Designing a minibinder against a bacterial DUF177 protein

A single tryptophan marks this binding site, set among the leucines of a helix near the target's C-terminus. The target is a bacterial DUF177 domain-containing protein, and the binder has 73 residues in three helices. Every structure and binding effect below is a model's prediction, and none is an experimental finding.

Target sequence: MKLLSPYLIKFSGLREGMHIYNYELGNKFFKNFDYYDFLDAKLFAKLELEKQSTLLNLKFTFYGEIEVQCDVSMENFTLDMKTDHSVVVKFKDDIISTDDKVIFLPAASHSIDVSHLIYESIILAVPQKKVHPGIENGSLKSDIVKKLEALKPKKNFKEKTDPRWDKLKDLL

Starting binder: MEEMKRLIITIQILMSAGRFSDEKKEKLKDLLRKAFRVSFNARYMKDKEKAERIAKKAADEFMDELIEILESN

Predicted complex (target, then binder):
């Protein structure tokens, strides 16, 4: 992942208190995450970073529009997006947690790349159905199977031994 | 880390499908949230070998959860 500079916040040089960052998120941003479901994106993120003595409080606010393709009719249409996400950054080495309200950085950290938090928050906020009201999904299964086939490991015949992959396809 | 990346992309593809009940979609979203967080934390771990082992174990466990979600009615 190679998103640089404006998403990398060097917080150790910041005074304690509030700092505000604004981001414009277009197609290039999502392409850098290998996410291609948006035909067009005009999204904005506001980050309110509060630096305290032993932690950071991050509050993200997101708004804007995405253009997507209807899964049934193949028509393009625009969806409005508005969501927020808050997370506390704590400094402790080698902690893994699934709690989405907290992240842990190494104790000696001086910077944070917020692009991953921005990306993940937006992806989790995308409406689950991208269809016009009243339209049924007709041929979506074959498209899903194609995408799943593209994800398979490529280089080694013997690395295709995970039976759960085949079971996943059966459950579609 | 490749296993977790593949899992995350798989869940994202499934969430975009529109074929699942609202309950199942919420379970998929919750699983994706956990996978994103493990992936984030593992990226920042100092001990990279430990990060790889934990992410690989988590991806394996989350794959089982994914199957359970899809099997539920």
């Amino acid at each position: 992942m190679k998103l640089l500079s404006p998403y990398l916040i060097k917080f150790s040089g910041l005074r304690e208190g509030m700092h505000i960052y604004n981001y414009e998120l277009g197609n290039k941003f999502f392409k850098n995450f290998d996410y291609y479901d948006f035909l067009d994106a005009k999204l904005f993120a506001k980050l309110e970073l509060e630096k305290q003595s032993t932690l950071l409080n991050l509050k993200f606010t997101f708004y804007g529009e995405i253009e997507v393709q209807c899964d049934v009719s193949m028509e393009n249409f625009t969806l409005d997006m508005k969501t927020d996400h808050s997370v506390v950054v704590k400094f402790k080495d080698d902690i893994i947690s699934t709690d989405d309200k907290v992240i842990f950085l190494p104790a000696a950290s001086h910077s944070i790349d917020v692009s991953h938090l921005i990306y993940e928050s937006i992806i989790l906020a995308v409406p689950q159905k991208k269809v016009h009201p009243g339209i049924e999904n007709g041929s979506l299964k074959s498209d899903i199977v194609k995408k799943l086939e593209a994800l398979k490991p490529k280089k080694n015949f013997k690395e295709k031994t995970d039976p759960r992959w085949d079971k996943l396809k059966d459950l579609l | 880390m490749e296993e977790m990346k593949r899992l995350i992309i798989t869940i994202q593809i499934l969430m975009s499908a529109g074929r699942f009940s609202d309950e199942k979609k919420e379970k998929l979203k919750d699983l994706l949230r956990k996978a994103f967080r493990v992936s984030f934390n593992a990226r920042y771990m100092k001990d990279k070998e430990k990060a790889e082992r934990i992410a690989k174990k988590a991806a394996d466990e989350f794959m089982d959860e994914l199957i359970e979600i899809l099997e539920s009615n």

That tryptophan is target W165, met by the binder's first and third helices. The binder's second helix lies along target residues 116 to 124 and reaches the loop and strand from 94 to 106. Each round mutates the best design so far, called the baseline.

Round 1. K29W and F40H alter the second helix, where K29 hydrogen-bonds to the backbone of target L124 and F40 packs against target I103, H116 and L117. Were the binder to take on both, the predicted result would be a loss of binding, so the baseline stays. W29 keeps the lysine's contacts, while H40 loses target H116. A smaller, more polar ring may suit this largely hydrophobic patch less, though either mutation could be responsible.

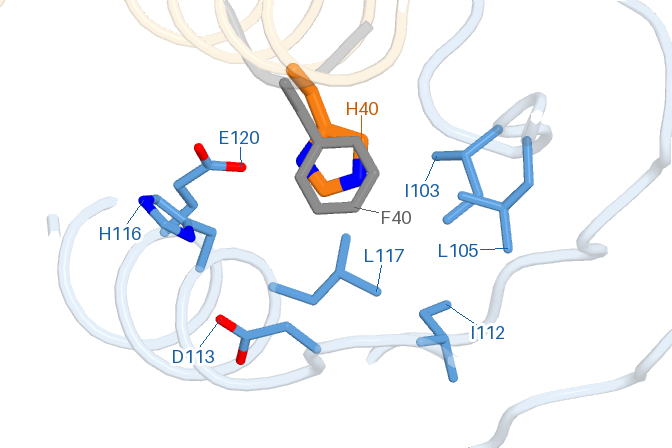
F40H beside target I103, H116 and L117, with the old side chain gray, the new one orange and target residues blue. The close-ups each come from a single predicted structure, whose polar contacts are dashed; some don't hold up in repeat predictions, and the text doesn't count them.

Round 2. R19K changes a residue in the binder's first loop that rests on target L140. In this variant, predicted recognition of the target is about equal to the baseline's, and the arginine stays. The lysine instead hydrogen-bonds to the backbone of target L172, apparently an even trade.

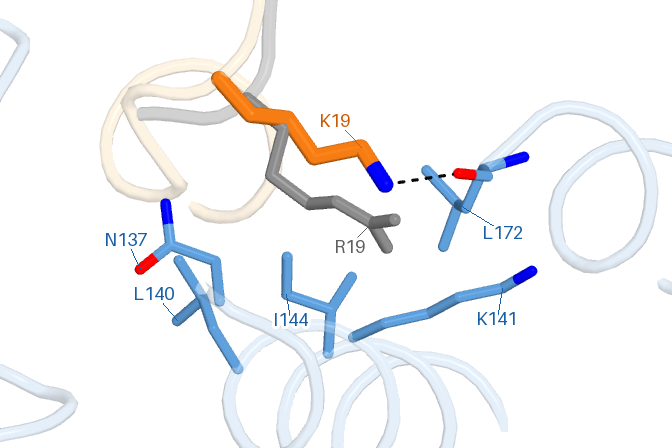
R19K with target L140, I144 and L172.

Round 3. D60S, in the third helix, replaces an aspartate that makes a salt bridge and a backbone hydrogen bond with target R164. Adding it is expected to make binding tighter, and it enters the baseline. Serine keeps the backbone bond and exchanges the salt bridge for another hydrogen bond. The contacts do not clearly explain the gain, but binder D64 also pairs with that arginine, so a second acid may be unnecessary.

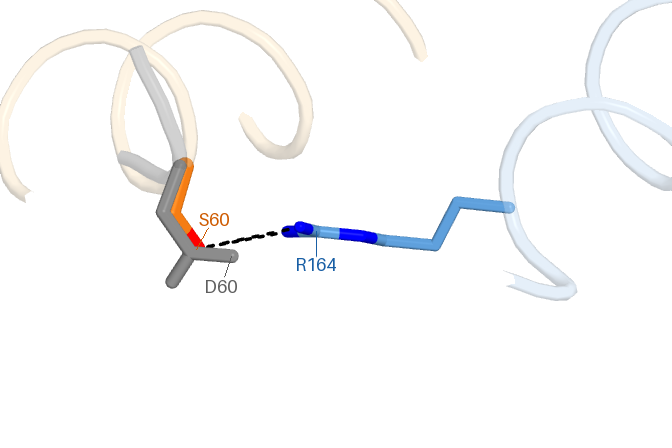
D60S next to target R164.

Round 4. F36R replaces a second-helix ring that packs against target Y119, E120, I123 and L124. With this mutation, the predicted result is a large loss of binding, and it is dropped. The model cannot place the complex with confidence, so there are no new contacts to read. A flexible, charged chain probably cannot cover this mostly nonpolar surface as a ring does.

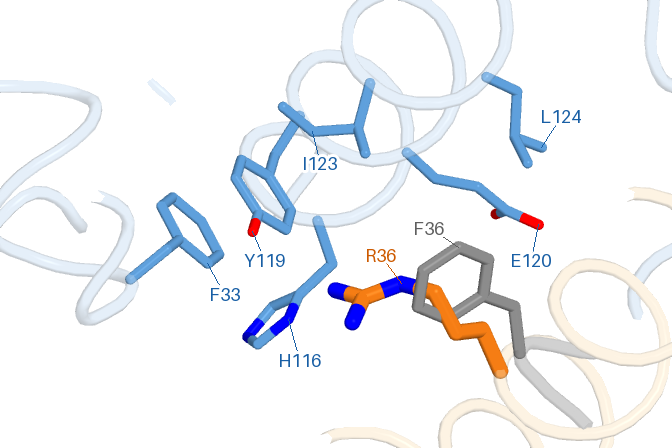
F36R with target Y119, E120, I123 and L124.

Round 5. S16N and A17F enlarge neighbors in the first helix: S16 hydrogen-bonds to target D37, and A17 touches target I144. In the double variant, modelled recognition is poorer than in the baseline, which stands. N16 adds a hydrogen bond to target Y35, and F17 spreads onto target D37, D71 and K147. More contact need not help, perhaps because the ring covers charged groups that prefer water.

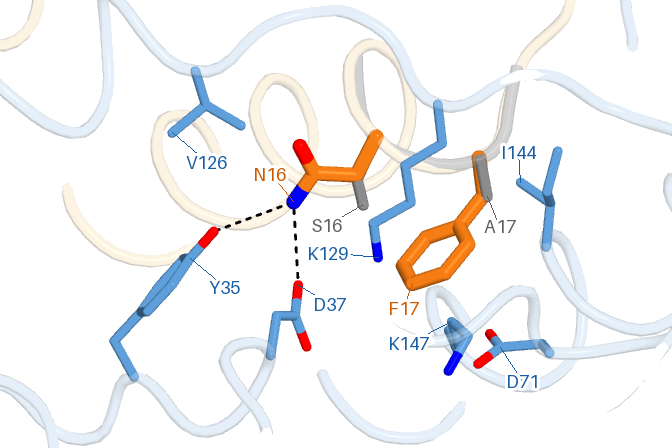
S16N and A17F among target Y35, D37, D71, I144 and K147.

Round 6. R6S and I13E also lie in the first helix, where R6 packs on target L151, K152 and W165, and I13 on target K147. Adding the pair should leave predicted binding about the same, so neither is kept. S6 still touches target L151 and W165. E13 forms a salt bridge with target K147 but sits near the acidic target D37, and these effects may cancel.

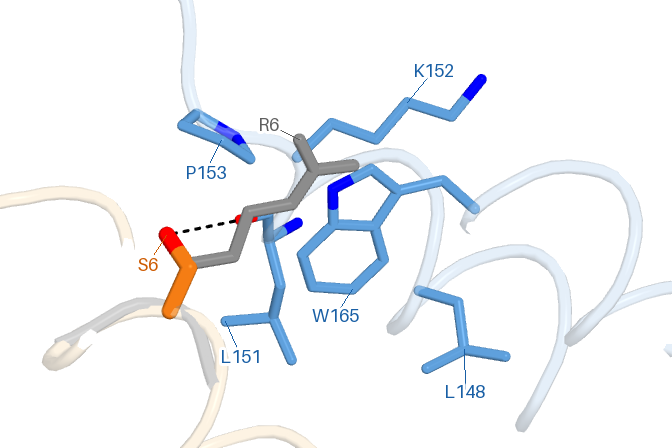
R6S near target L151, K152 and W165.

Round 7. N41M replaces a second-helix asparagine that touches target I96 and hydrogen-bonds to the backbone of target S97. Were the binder to take it on, the computed result would be essentially no change in binding, and the baseline stays. Methionine packs against target I96, S97, I103 and F104. The lost hydrogen bond, and binder K46 letting go of target D93 and D94, may offset that wider packing.

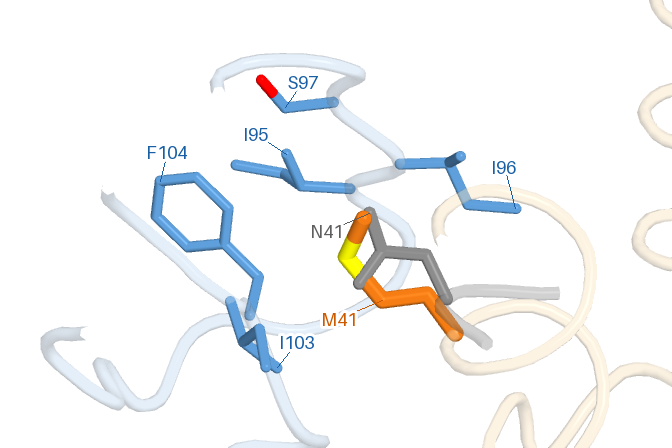
N41M with target I96, S97, I103 and F104.

Round 8. K25W and K29R sit early in the second helix. K25 touches target Q128 and hydrogen-bonds to the backbone of target K129, while K29 packs on and bonds to target L124. In this variant, predicted recognition is improved over the baseline, and both mutations carry forward. W25 lies against target P127 and Q128, and R29 keeps only the packing on target L124. An aromatic ring on proline is a plausible source of the gain, but neither mutation is tested alone.

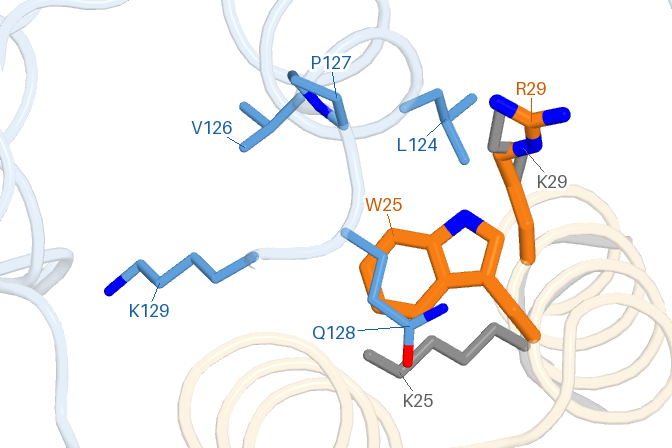
K25W and K29R along target L124, P127, Q128 and K129.

Round 9. F36T and F40E replace both central rings of the second helix, which together cover target I103 and much of the helix from H116 to L124. Adding them is predicted to make binding far weaker, and they are discarded. T36 reaches only target E120, and E40 loses the ring's packing while bringing a negative charge near that same glutamate. Lost hydrophobic contact and repulsion probably both contribute.

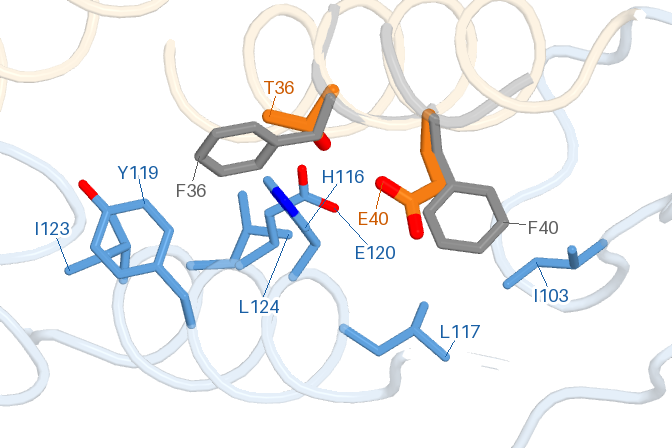
F36T and F40E facing target I103, H116, L117, Y119, E120, I123 and L124.

Round 10. I9P changes a first-helix residue touching target L151, and W25Y changes the ring on target P127 and Q128. Were the binder to take on both, predicted binding would hardly change, so the baseline holds. P9 still touches target L151, although proline usually strains a helix. Y25 gives up target P127 but hydrogen-bonds to the backbone of target V126, which may compensate.

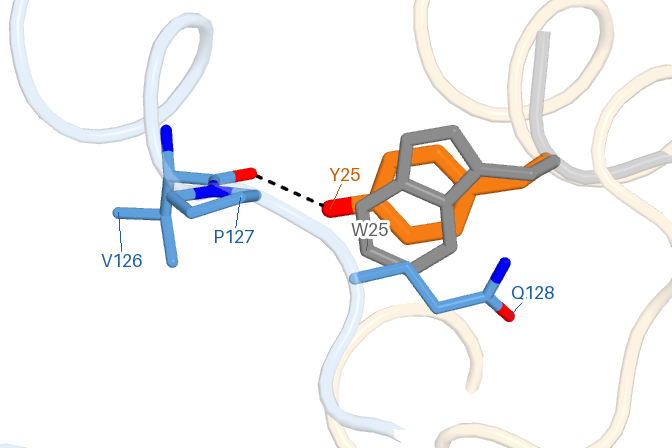
W25Y beside target V126, P127 and Q128.

Round 11. R29Q and F36R alter second-helix residues that both touch target L124, with F36 also covering target Y119, E120 and I123. In this variant, computed recognition is far poorer than in the baseline, and it is set aside. Q29 hydrogen-bonds to the backbone of target L124, while R36 keeps target Y119 and E120 but loses I123 and L124. Given round 4, F36R is the likely cause.

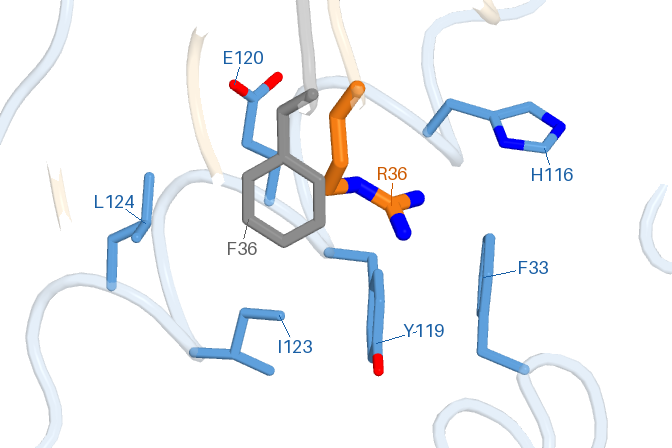
F36R against target Y119, E120, I123 and L124.

Round 12. D47N removes a charge from the binder's second loop, where the backbone of D47 hydrogen-bonds to target D94. Adding it should make no real difference to predicted binding, and it is not kept. N47 makes the same bond, which presumably depends little on the side chain.

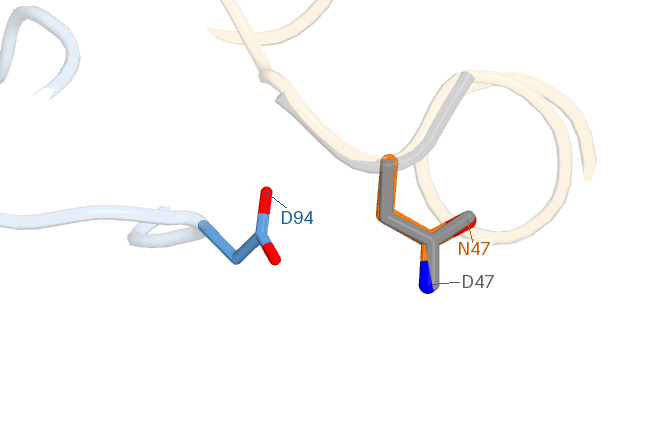
D47N next to target D94.

Round 13. A17K and R19K come at the end of the first helix and just beyond, where A17 touches target I144 and R19 touches target V131 and L140. With both lysines, the modelled result is about the same binding, and the baseline remains. K17 gains target L140 and a salt bridge with target D71, while K19 keeps only target V131. Competition from water may leave the new charge pair worth little.

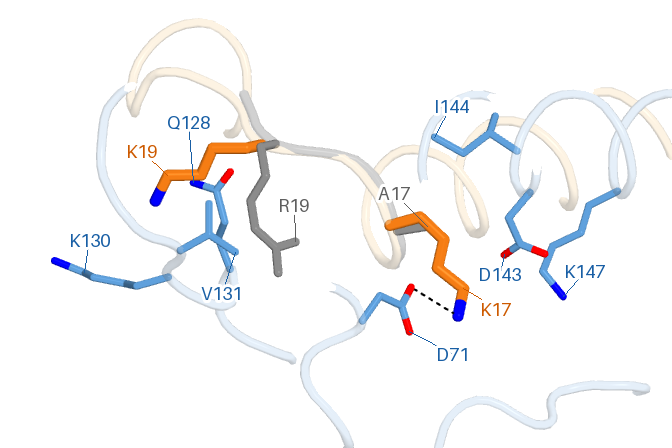
A17K and R19K with target D71, V131 and I144.

Round 14. R19I replaces the loop arginine on target V131 and L140, and N41E the asparagine bonded to the backbone of target S97. In this variant, predicted recognition roughly matches the baseline's, so neither carries forward. I19 only grazes target Q128. E41 packs on target I96, S97 and I103 and hydrogen-bonds to the backbone of target S97 and F104. Gains at one position may balance losses at the other.

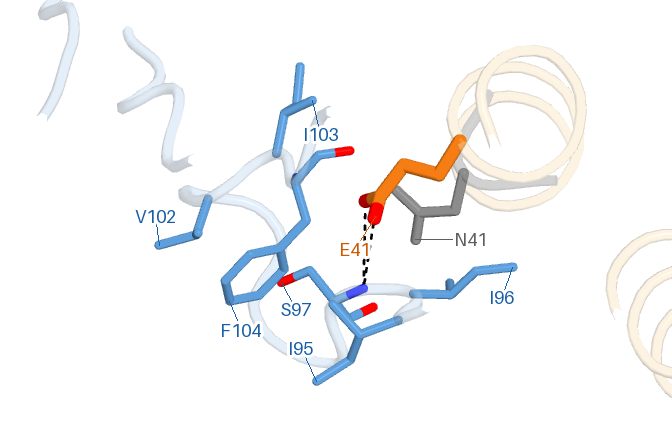
N41E with target I96, S97, I103 and F104.

Round 15. F20Y changes a first-loop residue whose backbone hydrogen-bonds to target Q128, and N41M again replaces the asparagine bonded to target S97. Adding the pair is expected to make binding tighter, and both join the baseline. Y20 keeps the backbone bond, M41 packs against target I96, S97, I103 and F104, and binder F40 gains target I112. Methionine suits these nonpolar neighbors, but alone it was neutral on an earlier baseline, so the credit belongs to the pair.

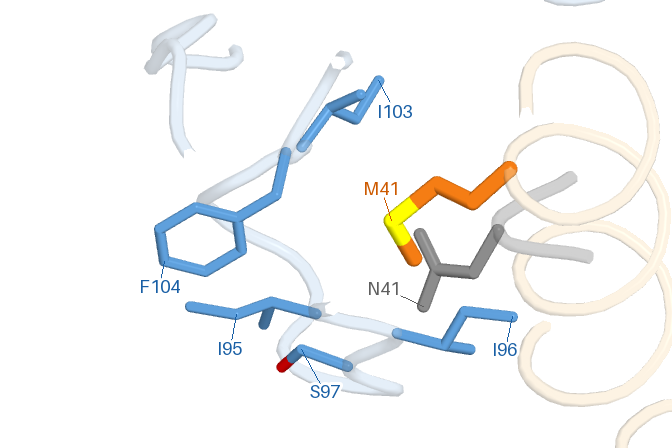
N41M among target I96, S97, I103 and F104.

Round 16. Y20P and K46Y alter one residue in each binder loop. Y20 bonds through its backbone to target Q128, and K46 now has no consistent partner. Were the binder to take on both, the predicted result would be a loss of binding, so they are dropped. P20 retains the bond, and Y46 gains target P106 and A108. These contacts do not explain the loss, though proline might distort its loop.

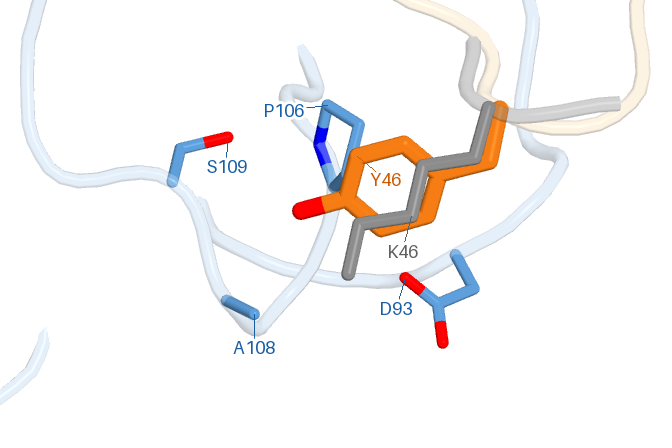
K46Y near target D93, P106 and A108.

Round 17. G18H replaces a first-loop glycine that only brushes target Q128, and M41F the methionine on target I96, S97, I103 and F104. In this variant, modelled recognition is poorer than in the baseline, which is retained. H18 touches target E136. F41 shifts to target D94, I95 and I96, and binder V38 and M45 lose target I96. The rigid ring may fit less well, or the loop may need glycine's flexibility.

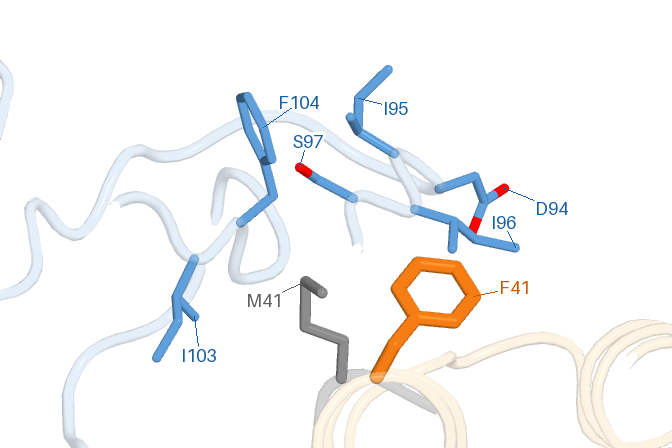
M41F with target D94, I95, I96, I103 and F104.

Round 18. A17K replaces the alanine on target I144, and F36Y adds a hydroxyl to the ring on target Y119, E120, I123 and L124. Adding both should leave predicted binding about unchanged, and the baseline stays. Y36 keeps all of those partners, suggesting that the ring is what matters. K17 pairs with target D71 but sits near the like-charged target K147.

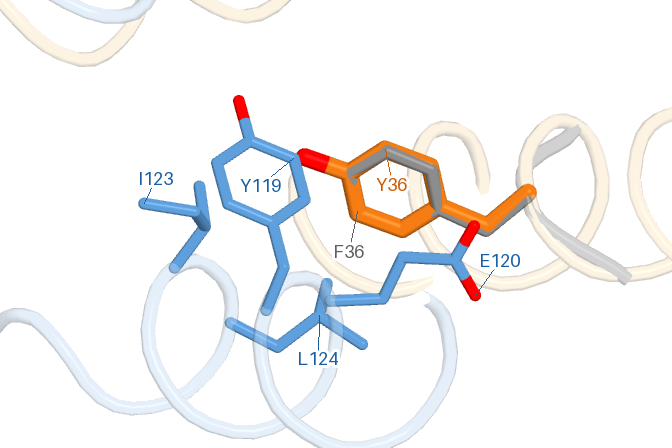
F36Y against target Y119, E120, I123 and L124.

The best design is the round 15 baseline, carrying F20Y, K25W, K29R, N41M and D60S. It is predicted to bind far better than the starting design, and its interface is modelled with confidence.

Final binder: MEEMKRLIITIQILMSAGRYSDEKWEKLRDLLRKAFRVSFMARYMKDKEKAERIAKKAASEFMDELIEILESN

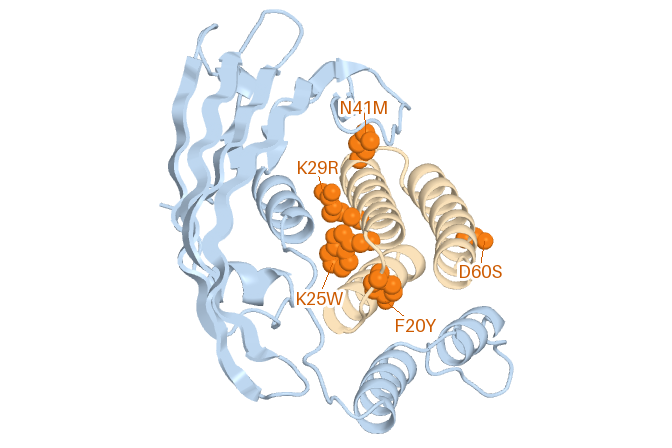
The whole final complex, with the target pale blue, the binder pale orange and side chains that differ from the start as orange spheres.

The predictions favor an interface centered on the binder's second helix. Position 36 wants an aromatic ring, phenylalanine or tyrosine, over target Y119, I123 and L124. Position 40 fares best as phenylalanine against target I103, H116 and L117, although it was only ever changed alongside another residue.

Around that core, the predictions favor methionine at 41, reaching target I96, I103 and F104, together with tyrosine at 20. They also favor an aromatic at 25 near target Q128, introduced with arginine at 29, and serine over aspartate at 60 beside target R164. Position 19 appears tolerant, and new salt bridges from 13 or 17 bring no evident predicted gain.

The clearest things to avoid are arginine at 36 and the joint replacement of both central rings with polar side chains. Phenylalanine at 17 or 41, histidine at 40 and proline at 20 also deserve caution, each having appeared in a pair predicted to weaken binding.